Interviewer: The target is an Abi family protein from Prevotellaceae: MDYDKQPINVDEQVALLQNRGLVIEDIATAKLQLRNISYFRIASYLRYMEEDRQFHHYKLGSTFEQAIDLYLFDKELRQLIFKAIQDIEISLRTKMIQIFSMEHGAFWFTNLSHSFLSCNS

The starting binder is a nanobody, numbered sequentially along its chain: QVQLVESGGGLVQAGGSLRLSCTASGRTIDNYPVAWFRQAPGKEREFLATVIPIEGRTYYMDSVKGRFTISRDKGKNTVYLQMDSLKPEDTAVYYCTAADGRDSLKLYWGQGTQVTVSS

How does it sit?

Designer: The structures and binding effects here are all computed predictions, not measurements. The nanobody's CDR3 and framework cover a target helix bearing A15, L16, N19 and R20, while CDR1 and CDR2 reach a target loop bearing F55, H56 and H57. Framework E44 forms a salt bridge with target K31. Each mutant is compared with the template, meaning the best design so far.

Interviewer: What does I52→R do? That CDR2 isoleucine rests against target H57.

Designer: The predicted effect is neutral, so the template stays. Arginine pairs with target E51 and hydrogen-bonds to H57 and the Y58 backbone. But binder R57 loses its own bond to that backbone, so the gain may be just an exchange.

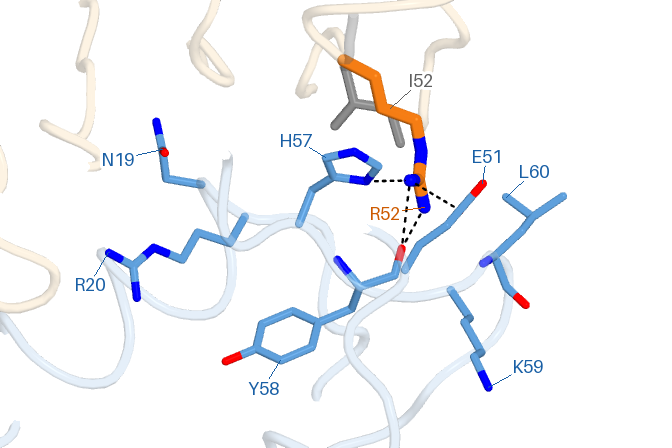
I52→R near target E51, H57 and Y58, with the old side chain gray, the new one orange and target residues blue. Here and below, any dashes link polar atoms that lie close in one sampled model; the description keeps to bonds found in a majority of the models.

Interviewer: And A99→V + S104→D + L105→F, in CDR3? A99 grazes target L16 and N19, S104's backbone bonds to target R20, and L105 lies against target D4, K5 and L16.

Designer: It underperforms severely in silico, with no reliable binding pose. Added bulk could crowd the helix, but no single change can be blamed.

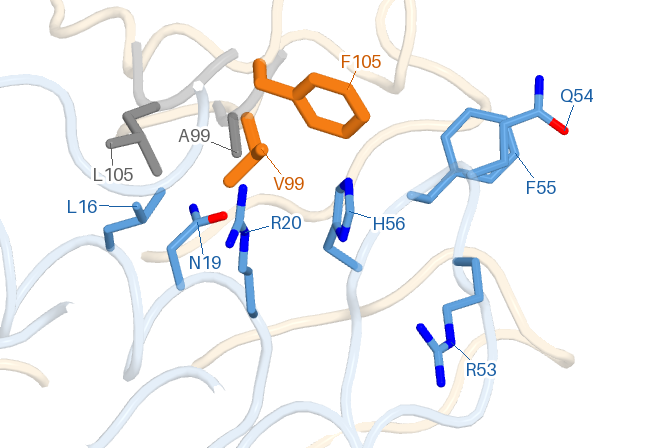
L105→F and A99→V overlaid on the template's pose, near target L16, N19 and R20.

Interviewer: What about A99→L + G101→E? Besides that alanine, it replaces a CDR3 glycine that brushes target H56.

Designer: This is predicted to be very damaging, and no convincing complex emerges. Both positions may lack room, or the loop may need glycine's flexibility.

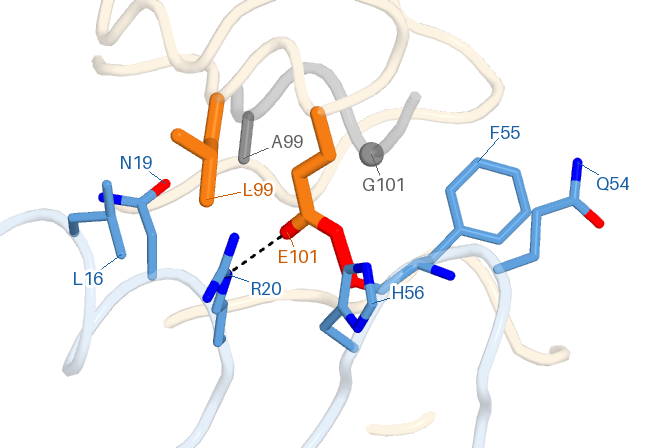
A99→L + G101→E near target L16, N19, R20 and H56.

Interviewer: Take A99→S alone, at the same light contact with target L16 and N19.

Designer: It is predicted to bind better and becomes the template. Serine hydrogen-bonds to target N19 and nestles against R20. Its hydroxyl probably gives the asparagine's amide a partner while adding little volume.

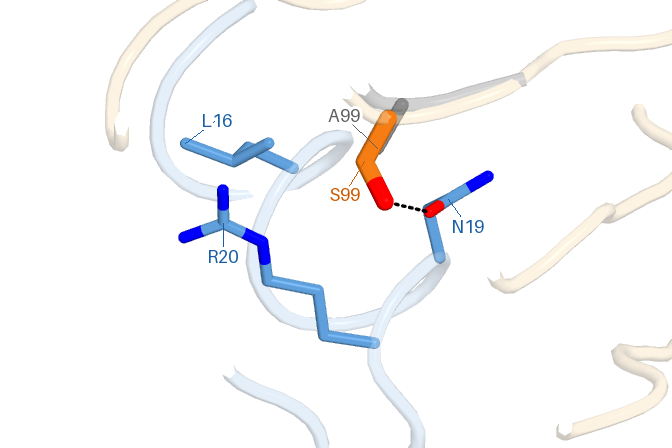
A99→S beside target L16, N19 and R20.

Interviewer: How does S104→D fare by itself, given that serine's backbone bond to target R20?

Designer: It is predicted to be tolerated, without displacing the template. The backbone bond survives, and a hydrogen bond to target H56 brings no evident gain. This suggests aspartate alone does not explain the earlier triple mutant's result.

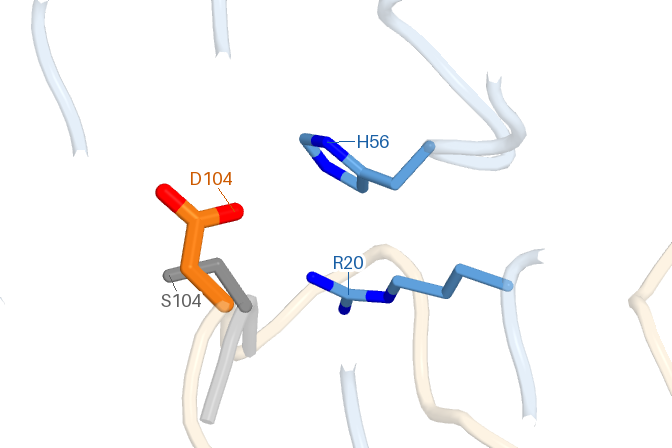
S104→D beside target R20 and H56.

Interviewer: Consider P33→Y + I52→R + D100→R. CDR1's P33 sits against target N19 and R20, I52 against target H57, and CDR3's D100 only skims target R20.

Designer: The predicted effect is positive, and all three changes enter the template. Y33 lies across target N19, R20 and H57, hydrogen-bonding to H57 and the F55 backbone, while its own backbone bonds to N19. R52 reaches the target's Y58 backbone, and R100 finds no lasting partner. A ring bridging helix and loop is a plausible explanation, but this mutant doesn't isolate it.

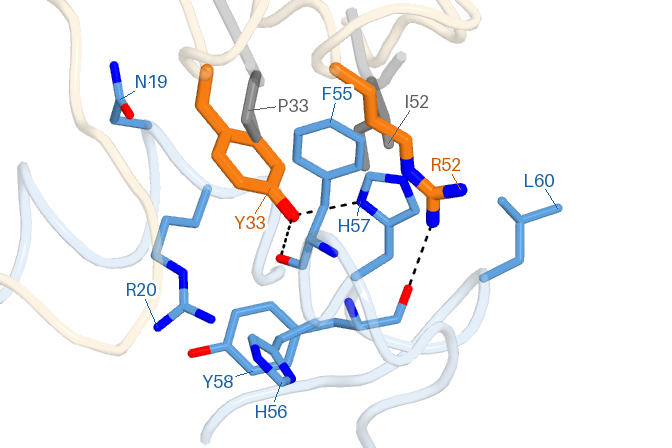
P33→Y and I52→R near target N19, R20, F55, H57 and Y58.

Interviewer: What happens with E55→D, where the CDR2 glutamate hydrogen-bonds to target H57?

Designer: Predicted binding is about the same, and glutamate stays. The shorter acid loses that bond and sits near the similarly charged target E51, while binder S99 gains a bond to target R20. The original bond seems dispensable.

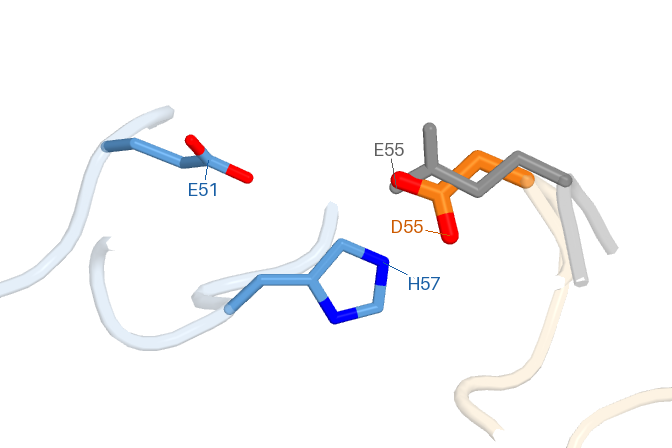
E55→D beside target E51 and H57.

Interviewer: And Y33→L + V34→S in CDR1? The tyrosine spans target N19, R20, F55 and H57, while the valine hardly reaches N19.

Designer: The pair is predicted to bind far worse. Leucine still touches target R20 and H57 but cannot make tyrosine's side-chain hydrogen bonds, and binder T97 loses its backbone bond to target N19. S34 remains marginal at the interface, though it could disturb the nanobody's fold.

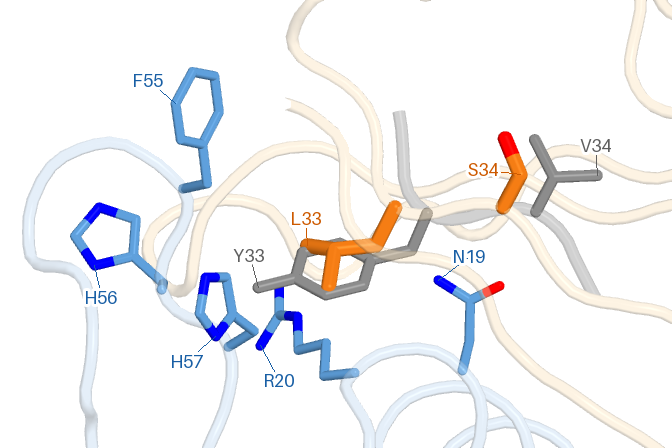
Y33→L + V34→S near target N19, R20, F55 and H57.

Interviewer: Then A35→F + G101→D + L107→R? CDR1's A35 meets target N19, G101 now grazes target R20, and CDR3's L107 covers target A15, L16 and N19.

Designer: The predicted effect is strongly negative, leaving no dependable pose. Phenylalanine may crowd target N19, and arginine puts charge on a largely nonpolar patch, but the three changes can't be separated.

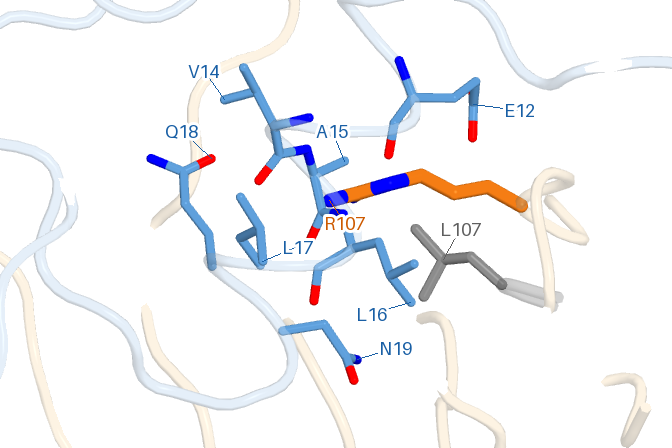
L107→R overlaid on the template's pose, near target A15, L16 and N19.

Interviewer: What does S99→L do to a position that hydrogen-bonds to target N19?

Designer: In silico it underperforms by a wide margin and has no credible docked arrangement. Leucine lacks the hydroxyl and is probably too bulky for this spot.

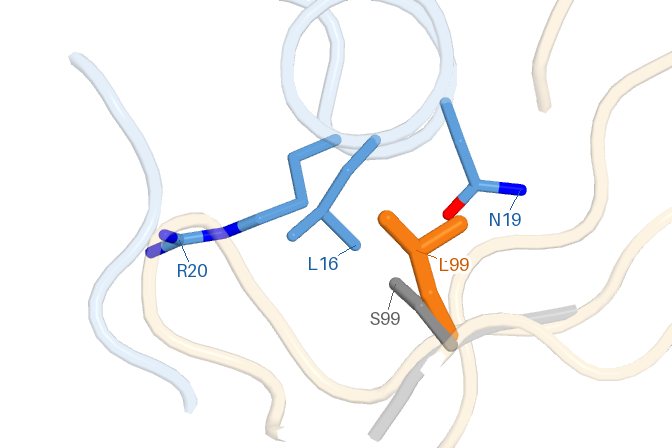
S99→L overlaid on the template's pose, near target L16, N19 and R20.

Interviewer: How about N31→D + Y33→E + K106→M? CDR1's N31 leans on target F55, Y33 links the target's helix and loop, and CDR3's K106 brushes target L16.

Designer: They are predicted to be highly damaging together, with the binding pose unresolved. Losing the ring is one possible cause, and making the nanobody more negative near an acidic target loop is another.

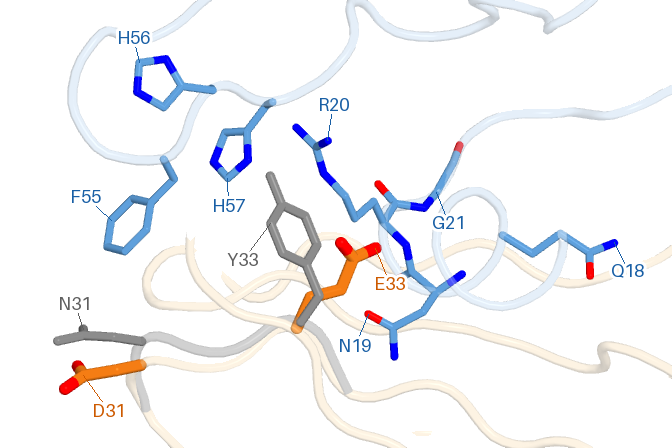
Y33→E and N31→D overlaid on the template's pose, near target N19, R20, F55 and H57.

Interviewer: And Y33→L + R52→I? Both old residues contact target H57, with Y33 also engaging N19, R20 and F55, and R52 bonding to the Y58 backbone.

Designer: This mutant is predicted to bind much worse. Both replacements still touch target H57, but the side-chain hydrogen bonds vanish, as does binder T97's backbone bond to target N19. Two Y33→L mutants now share that pattern, suggesting that nonpolar contact cannot replace tyrosine, though each carries a second change.

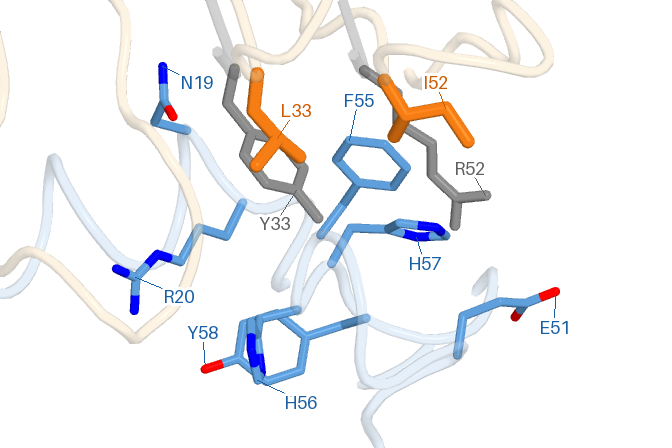
Y33→L + R52→I near target N19, R20, H57 and Y58.

Interviewer: What of R52→T alone, replacing the arginine that touches target H57 and bonds to the Y58 backbone?

Designer: The predicted effect is negative. Threonine keeps the H57 contact but misses Y58, and binder N31 and P53 come off target F55. Arginine's length and charge may suit this acidic loop, although it offered no advantage over isoleucine in the starting design.

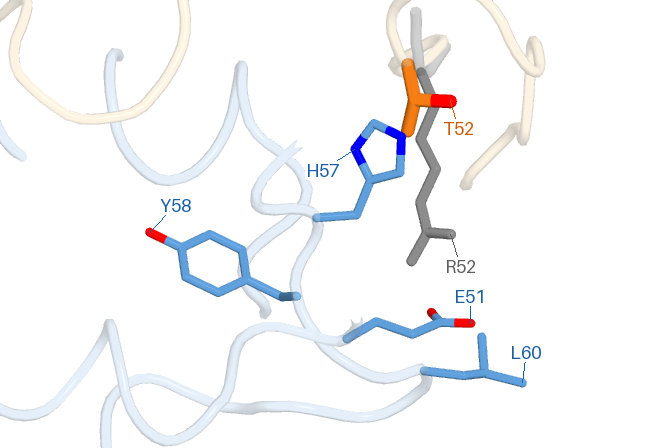
R52→T near target E51, H57 and Y58.

Interviewer: Consider I54→G + R102→G. CDR2's I54 lies against target F55. CDR3's R102 pairs with target E50 and bonds to H56, but also presses against the positively charged target R47.

Designer: It outperforms the template in silico and takes its place. G54 scarcely touches target F55, while the backbones of binder G102 and R100 now bond to target R20, and binder Y33 and P53 bond to the target's H57 backbone. Relieving charge repulsion and letting the loops settle may outweigh the lost contacts, which include R52's bond to target Y58. Neither glycine can be credited alone.

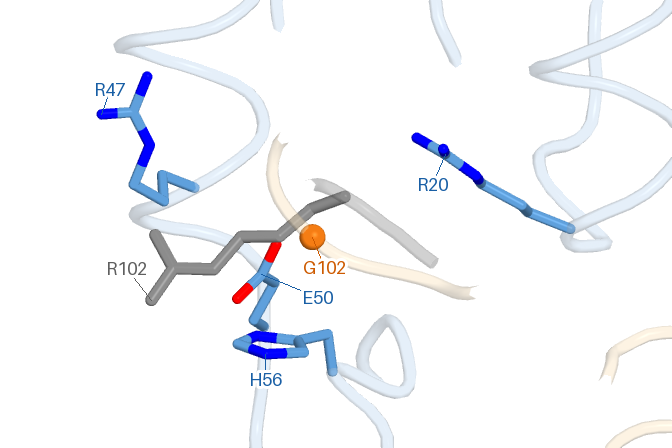
R102→G near target R20, R47, E50 and H56.

Interviewer: On this template, what does S99→L do? Serine still bonds to target N19.

Designer: It is predicted to bind worse, though this time a pose holds. Leucine fits against target L16 and R20, but serine's bond disappears, along with binder Y33's backbone bond to target N19. The new glycines may help accommodate it, yet the packing apparently doesn't repay those losses.

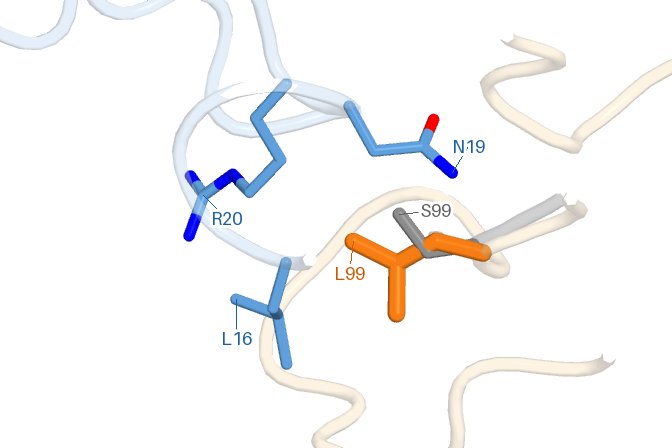
S99→L beside target L16, N19 and R20.

Interviewer: And Y59→F, where the CDR2 tyrosine rests on target V23?

Designer: It makes little predicted difference, so tyrosine stays. Phenylalanine touches target L60 instead, and binder R52 regains its bond to the target's Y58 backbone. The hydroxyl appears unnecessary here.

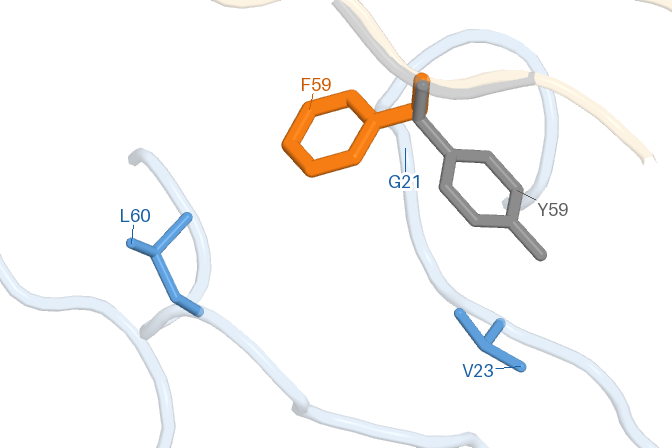
Y59→F near target G21, V23 and L60.

Interviewer: What about S99→W, again replacing the serine bonded to target N19?

Designer: Tryptophan is predicted to be severely damaging, and no trustworthy pose remains. Its large ring probably cannot fit against the helix, consistent with leucine's results.

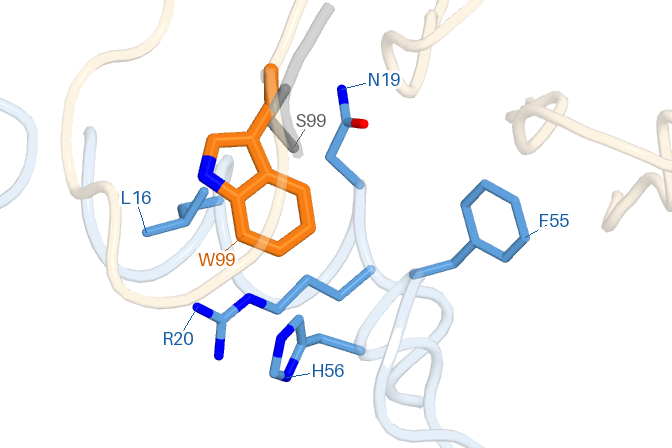
S99→W overlaid on the template's pose, near target L16, N19 and R20.

Interviewer: Which design comes out best overall?

Designer: The one carrying P33→Y + I52→R + I54→G + A99→S + D100→R + R102→G. It is predicted to bind far better than the start, with a confidently modelled interface.

Its sequence is: QVQLVESGGGLVQAGGSLRLSCTASGRTIDNYYVAWFRQAPGKEREFLATVRPGEGRTYYMDSVKGRFTISRDKGKNTVYLQMDSLKPEDTAVYYCTASRGGDSLKLYWGQGTQVTVSS

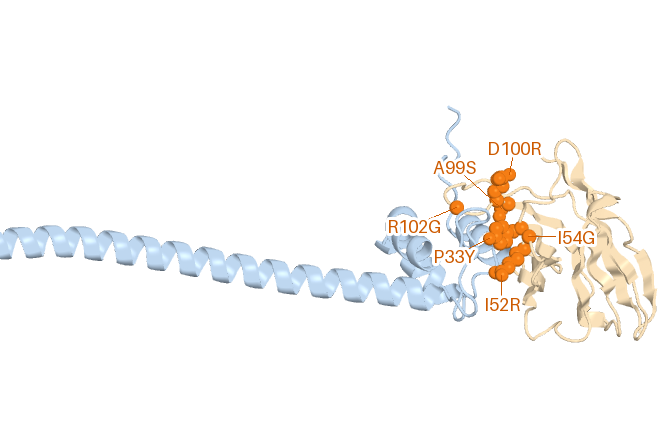
The final complex, with the target pale blue, the binder pale orange and side chains that differ from the start as orange spheres.

Interviewer: So what does this target want from a binder?

Designer: The predictions favor hydrogen bonds around target N19 and R20. Binder Y33, T50, T97 and S99 engage N19, while the CDR3 backbone at 100, 102 and 104 holds R20. Position 99 does best with small, polar serine. At binder 33 the favored designs have tyrosine, bridging to the target's F55–H57 loop, and alongside it arginine at 52 beats threonine. Glycines at 54 and 102 are favored as a pair.

Nonpolar binder residues A35, F37, L105 and L107 supply packing, though none is varied alone. Binder 55, 59 and 104 tolerate the modest substitutions tried. The predictions argue most clearly against bulk at 99 and, less certainly, against replacing Y33, putting an acid at 101 or keeping a positive charge beside target R47.